# Swaps in a minibinder against an LprI family protein

A glutamate on a strand sat at the centre of this site, where it paired with arginines from the starting binder. The target was a lysozyme inhibitor LprI family protein from Brevundimonas nasdae, possibly just one domain of it. All structures and outcomes here were computed, and no affinity was measured.

Target: MSLMSRLALAALLSLPAGMATAQSAPQAADCSRATQPMDRAICTTPDLRRLDQSIATAYRRLLADLDRNGAAALRDDQRVFINARNRAAAGRTGAELITELRGWLGERAKTLNSLLANPNDGLVGHWVNINGEIDVVQWASGVLTFNANAVDPLGARWVCDADGDGEWTGENEGTLEVKTGEDTSRWSLVISRKGDTLQVQERHVSGDRSIPYCGLNGGLSGTYFRVDPLTLERN

Starting minibinder: MDKDLYQLYFMKRKIKRKIYAIFTLMKRIKDNGGDDEDEIKLLEKLIKQLPEQIKEFIKKLKKYIKKIKKEK

Here is the predicted structure of the unmutated complex.
Amino acid sequence: MSLMSRLALAALLSLPAGMATAQSAPQAADCSRATQPMDRAICTTPDLRRLDQSIATAYRRLLADLDRNGAAALRDDQRVFINARNRAAAGRTGAELITELRGWLGERAKTLNSLLANPNDGLVGHWVNINGEIDVVQWASGVLTFNANAVDPLGARWVCDADGDGEWTGENEGTLEVKTGEDTSRWSLVISRKGDTLQVQERHVSGDRSIPYCGLNGGLSGTYFRVDPLTLERN
Amino acid sequence: MDKDLYQLYFMKRKIKRKIYAIFTLMKRIKDNGGDDEDEIKLLEKLIKQLPEQIKEFIKKLKKYIKKIKKEK
């Protein structure tokens, strides 16, 4: 009993923060080892290098400041960004590569520098992830309205465009009814807070899986982060 | 933030995202030699939608500018 218990306790005390932090913290390009065209382009182009460093700095700060579930969601979001950036850069060289990277890094830096850790309670606000955004507005009547737009970051194979009305179903929970023409099978977004994040789940009344506001394989379900839209537009 | 200004920024980002999708699809269609009909249909849909979104954005922007001038 005692030896196995002591080894398990020592393992718990020695493992978690260092290993998890290292695995979850993508870094700025290592310019001392840049051999691939994309890494070389970032390292030799001063504004790309500054943007790449801004992304890494903001990402590390957000991992420290978000709650545990928000940090885990941001790690997943960042992995998709890295994948999308790499796919967009693949097979490109010279000015075309630099132009593509400037767009991707510029938009990511703006987004991460605008993310709010510890946002106030509620569903109202501007919510983003790597796929897109959802804007939730409350009117004086208490009615919610929303707009959502998303695109496949990994090649634009689908696009989503949805809007509609909603209502609160709890203090940090709500249902947004999607306006989709004359479809008698209603679609909704069940939305809820999970600490720092907004959780979005698409639901059809009868369980139908065909989503009319997105292209094939597209969707709005996922985890979204609060942003300050004024800061987002200035960054 | 002014709610009208928030809406203008959202419309701007929506247009930007659609332009990204259009150019990304154009590159994929070029790389695939035009063999994927679903990509072509999606591109045609997005190109058809973009002018109407721009017109709506301009209309709302003009109304917002008038509103600001009145409040001076």

The glutamate was E133. The binder's first helix ran past it, from the target's V137 to the loop at G155–R157, which the second helix also touched. Residues numbered above 72 belong to the target, and lower numbers to the binder unless stated. Each mutant was compared with the reference, the best design up to that point.

Mutant 1. K16R and R17Y were expected to help binding. Y17 gave up the arginine's salt bridge to E133 but hydrogen-bonded to it instead, still lay against N149, A150 and V151, and added G132. A ring with a hydroxyl plausibly suited this partly polar, partly greasy patch. Position 16 lost its salt bridge to E107 but escaped the like charge of K110. The binder also shifted, bringing Y6 onto V137 and W139, so neither swap could take sole credit. This became the reference.

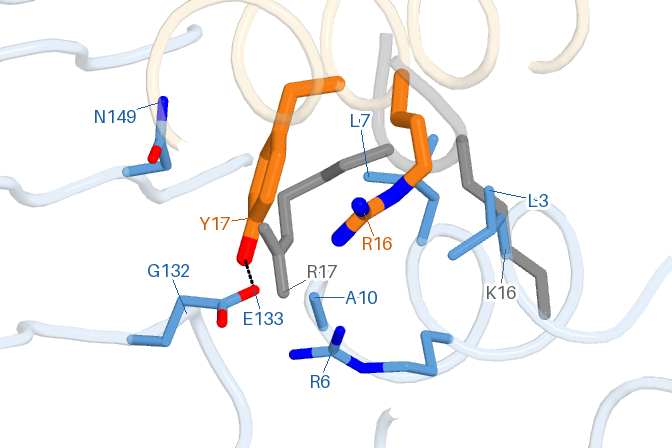
R17Y and K16R near the target's G132, E133 and N149, with old side chains gray, new ones orange and target residues blue. These views use one predicted model apiece and draw its polar contacts as dashes; only those that persist from model to model count as bonds in the text.

Mutant 2. Together, F10I, K14N, R16Q and Y17N were expected to hurt badly, and the binder could not be placed reliably. F10 had rested on N147, K14 on D161, and Y17 across the central patch. Shrinking them all at once probably removed too much of the interface.

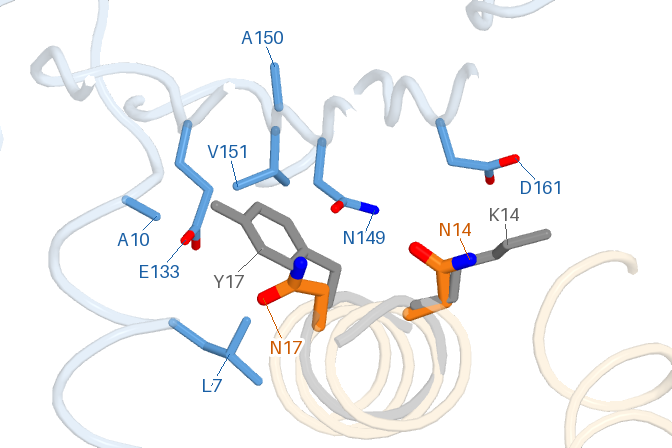
Y17N and K14N laid onto the earlier pose, by the target's E133, N149, V151 and D161.

Mutant 3. Q7H with K14H was expected to hurt. Position 7 lost only a glancing touch on D163, while H14 lay against N149 and D161 and hydrogen-bonded to both. The contacts did not explain the decline, though a mostly neutral histidine may be a poorer partner for D161 than lysine.

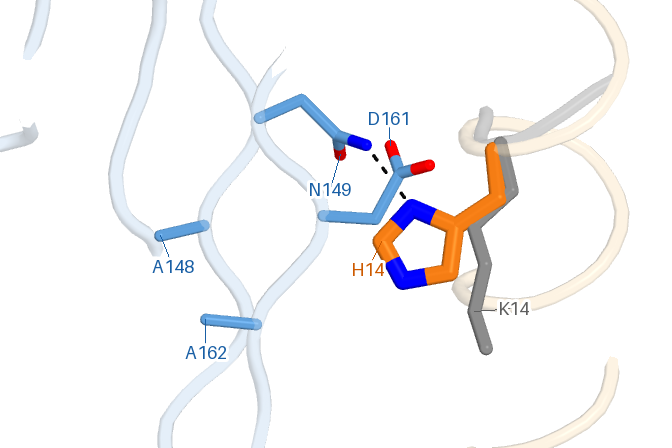
K14H beside the target's N149 and D161.

Mutant 4. D2E, K14L and Y17N were expected to hurt severely. No dependable pose emerged. D2 had only brushed W139, so the likelier causes were an oily leucine facing the charged D161 and an asparagine too short to cover the tyrosine's patch.

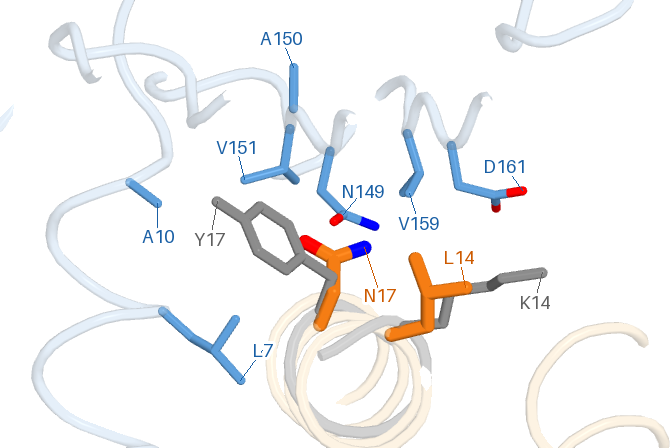
Y17N and K14L laid onto the earlier pose, near the target's N149, A150, V151 and D161.

Mutant 5. The pair K14E and L25Q was expected to hurt greatly. The binder moved to a different pose, with E14 salt-bridged to K110 and Q25 grazing L230 and R234 instead of G155 and A156. Repulsion between E14 and D161 may have driven it away.

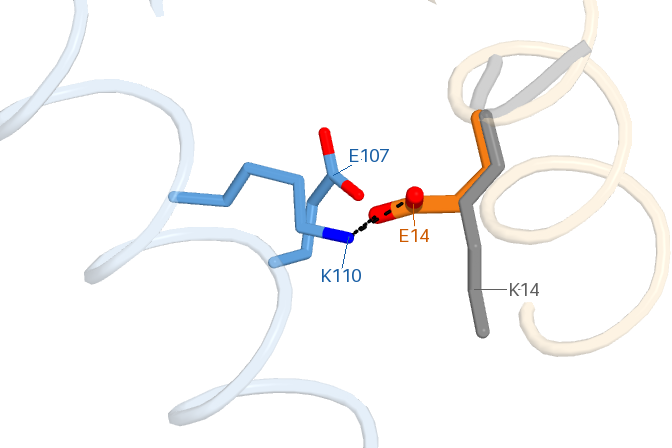
K14E near the target's E107 and K110, with the old binder laid onto the new pose.

Mutant 6. F10Y, Y17E, T24A and L25E were also expected to hurt heavily, leaving the binder's position uncertain. In the old pose, E17 would have faced the like charge of E133, and A24 would have offered less surface to G155 and A156 than threonine. Either could have contributed.

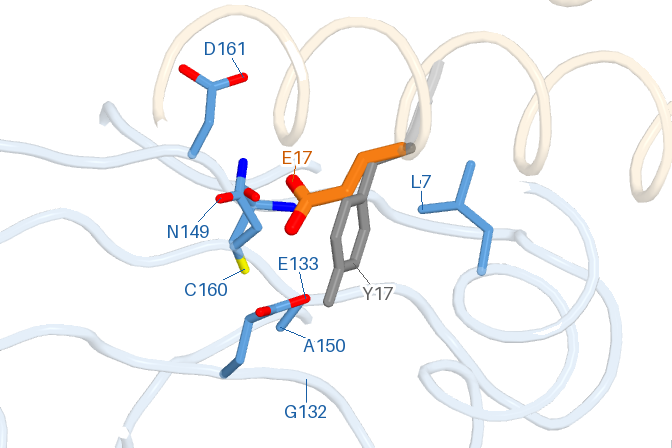
Y17E laid onto the earlier pose, by the target's G132, E133 and N149.

Mutant 7. Combining D2M, A21V, L25R and K27Y was expected to hurt a great deal. The model found no convincing complex. Tyrosine could not replace the salt bridge from K27 to E100, R25 would have brought positive charge toward R157, and V21 may have crowded the spot where alanine just touched V151, A156 and V159.

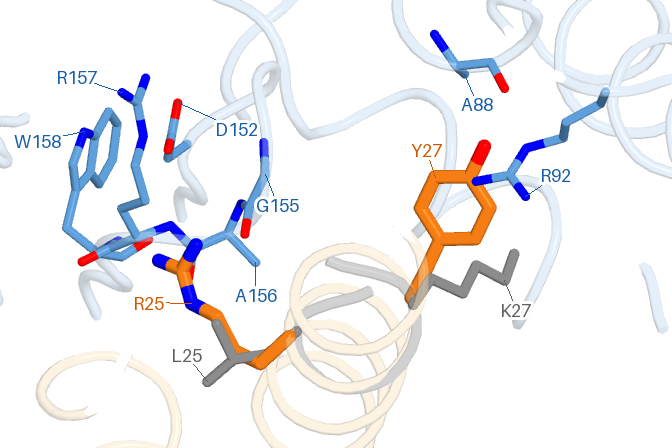
K27Y and L25R laid onto the earlier pose, near the target's R92, G155, A156 and R157.

Mutant 8. F10M, R28Q and Q53Y were expected to help. The flexible M10 kept the phenylalanine's contact with N147 and reached D135. Q28 stayed against G155 without the arginine's positive charge near R87 and R157, probably easing repulsion. On the second helix, Y53 gained a hydrogen bond to D161, and K14 now formed a salt bridge there too. The three swaps went forward together as the new reference.

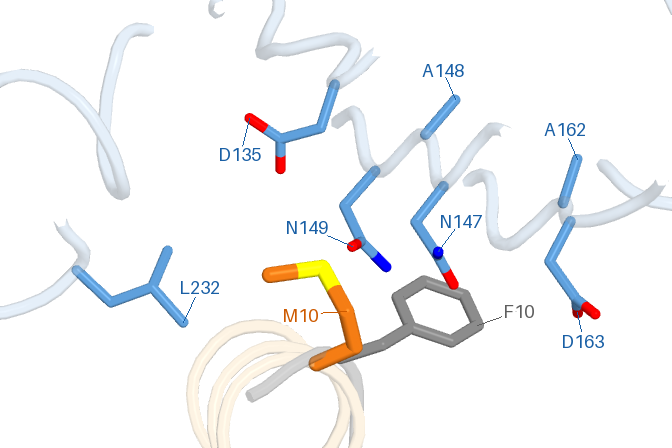
F10M beside the target's D135 and N147.

Mutant 9. I15A, F23L and K27M were expected to hurt considerably. Positions 15 and 23 had no lasting target contact before or after, though smaller side chains might have loosened the binder's own packing. M27 lost the salt bridge to E100 and settled on A156, and in the shifted pose T24 left G155 and A156. The lysine may have helped hold this end of the helix in place.

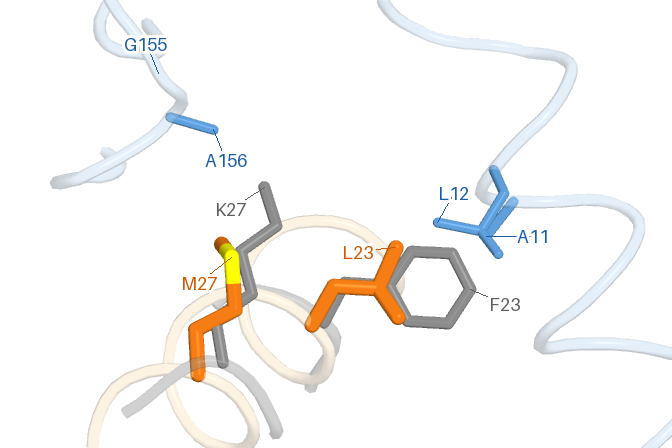
K27M and F23L near the target's G155 and A156, with the old binder laid onto the new pose.

Mutant 10. R13L with F23I was expected to make little difference. R13 had formed salt bridges to E133 and D135 and hydrogen bonds to N149 and the N147 backbone, whereas leucine merely rested on E133. Position 23 stayed off the target. New contacts from Y6 to D135 and T145 may have compensated, or the arginine's bonds were worth less than they appeared. The reference was kept.

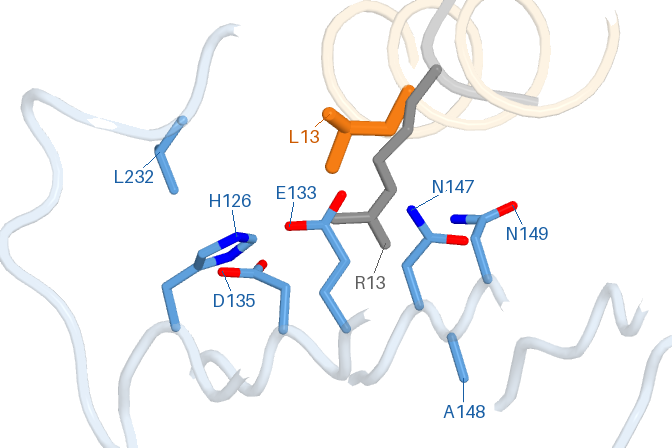
R13L among the target's E133, D135, N147 and N149.

Mutant 11. K3R, K30R, P51K and Y53D were expected to help. R3 lay on W139 as lysine had, and R30 gained a salt bridge to E96, although it also came near the like charge of R92. Position 51 stayed off the target, but removing a proline may have steadied the second helix. D53 lost the hydrogen bond to D161, which therefore seemed dispensable. Elsewhere, Q28 gained hydrogen bonds to R157 and the G155 backbone. No swap was tested alone, and all four entered the reference.

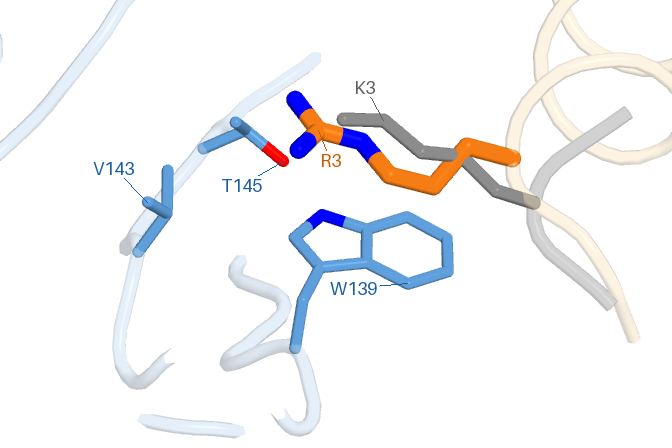
K3R beside the target's W139, V143 and T145.

Mutant 12. Y6W, Y9L and L43A were expected to leave binding about the same. The larger ring of W6 kept V137 and W139 and spread onto T145, F146 and N147, while positions 9 and 43 stayed off the target. The wider contact brought no net gain, so the swaps were not kept.

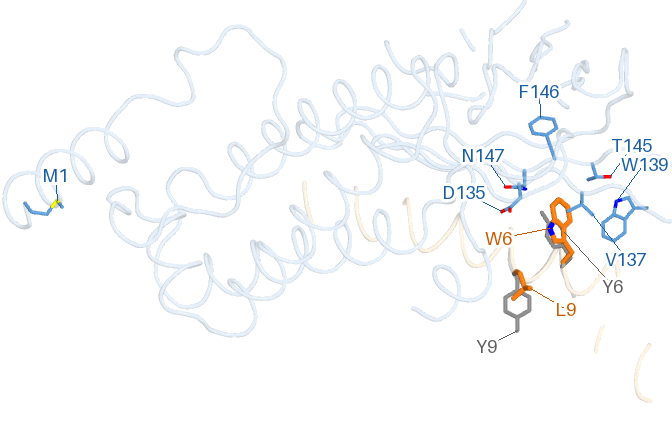
Y6W and Y9L near the target's V137, W139, T145 and N147.

Mutant 13. R3F, I19V, L25I and Q28K were expected neither to help nor to hurt. F3 still lay on W139, suggesting that this contact needed surface more than charge. V19 lost a faint touch on the target's M4, and I25 grazed G155 and A156. K28 kept the hydrogen bond to the G155 backbone, but R157 lost its bonds to both position 28 and E39. The reference stood.

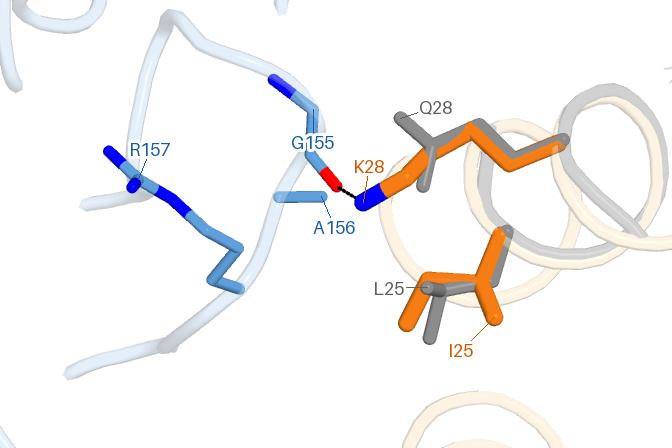
Q28K and L25I by the target's G155, A156 and R157.

Mutant 14. D2W, K14H, Q28Y and L46M were expected to hurt sharply. The binder adopted another pose: W2 moved from W139 to G155 and A156, H14 lay on K110, M46 left V159 for L230 and E233, and Y28 held nothing steadily. Losing both the D161 salt bridge and the glutamine's hydrogen bonds probably unseated it.

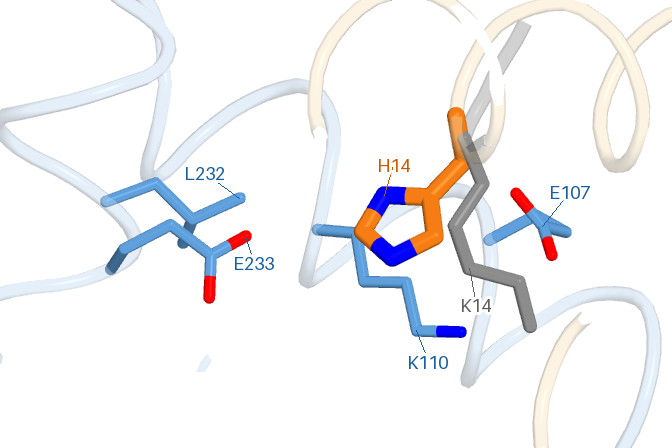
K14H near the target's E107 and K110, with the old binder laid onto the new pose.

Mutant 15. Y6K, K12R, K27R and R30M were expected to hurt markedly, and no trustworthy pose remained. K12 had been clear of the target and R27 kept the charge facing E100. Suspicion fell more on removing the ring from V137 and W139, or on losing the salt bridge from R30 to E96.

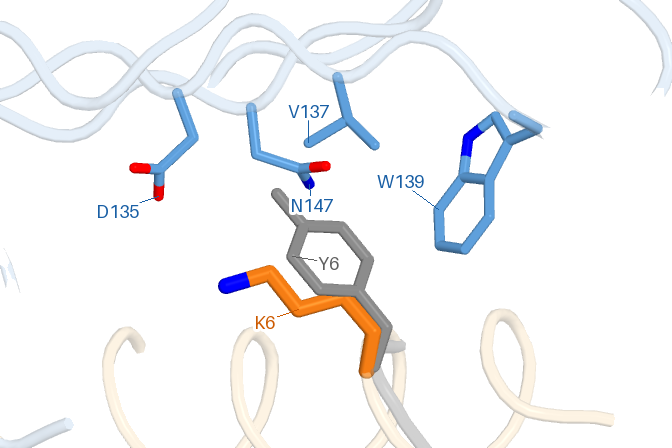
Y6K laid onto the earlier pose, by the target's V137 and W139.

Mutant 16. Y6E with Q28R was expected to hurt badly, again without a reliable pose. Glutamate put a charge against the nonpolar V137 and W139, near the acidic D135. R28 restored a like charge beside R157, but earlier references had docked with that arginine, so Y6E was the likelier cause.

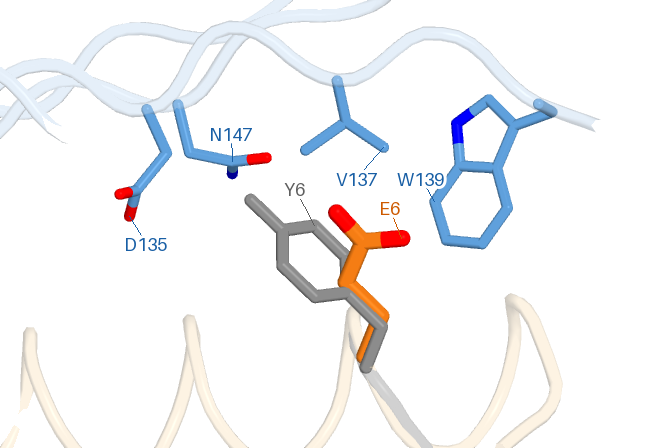
Y6E laid onto the earlier pose, near the target's D135, V137 and W139.

Mutant 17. R3V, K12Q, A21D and E39W were expected to hurt severely. The binder's placement became uncertain. D21 would have pushed a charge toward the nonpolar V151, A156 and V159, W39 could not keep the salt bridge to R157, and V3 offered W139 less surface. Their shares could not be separated.

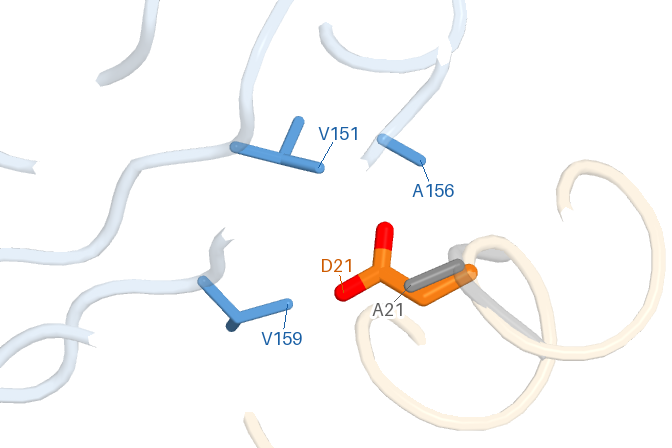
A21D laid onto the earlier pose, by the target's V151, A156 and V159.

The best design was mutant 11, which carried K3R, F10M, K16R, R17Y, R28Q, K30R, P51K and Q53D relative to the start. It had a confidently modelled interface and was expected to bind far better than the starting binder.

Final minibinder: MDRDLYQLYMMKRKIRYKIYAIFTLMKQIRDNGGDDEDEIKLLEKLIKQLKEDIKEFIKKLKKYIKKIKKEK

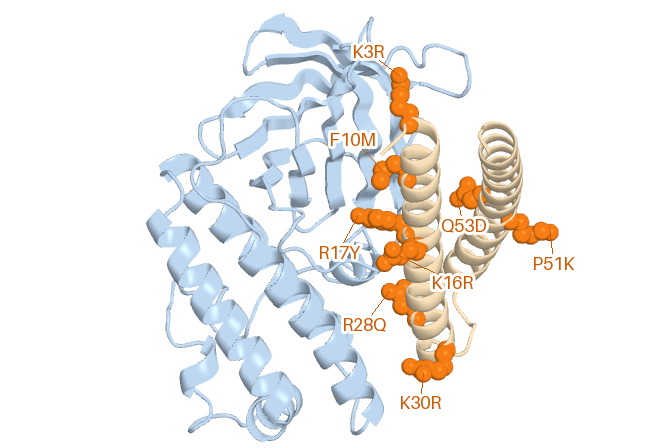
The final complex, with the target pale blue, the binder pale orange and side chains that differ from the start as orange spheres.

The predictions favored a first helix with an aromatic ring at 6 on V137 and W139, tyrosine at 17 across E133 and N149–V151, and lysine at 14 facing D161. Further along, they favored a small alanine at 21, K27 and R30 facing E100 and E96, and a neutral glutamine at 28 beside R157, with E39 from the second helix pairing with that arginine. Positions 3 and 13 tolerated nonpolar replacements despite their contacts. The changes to avoid, all inferred from mutants with several swaps, were charges at 6 or 21, short or acidic residues at 17, polar residues at 25, and loss of the lysine at 14 or 27.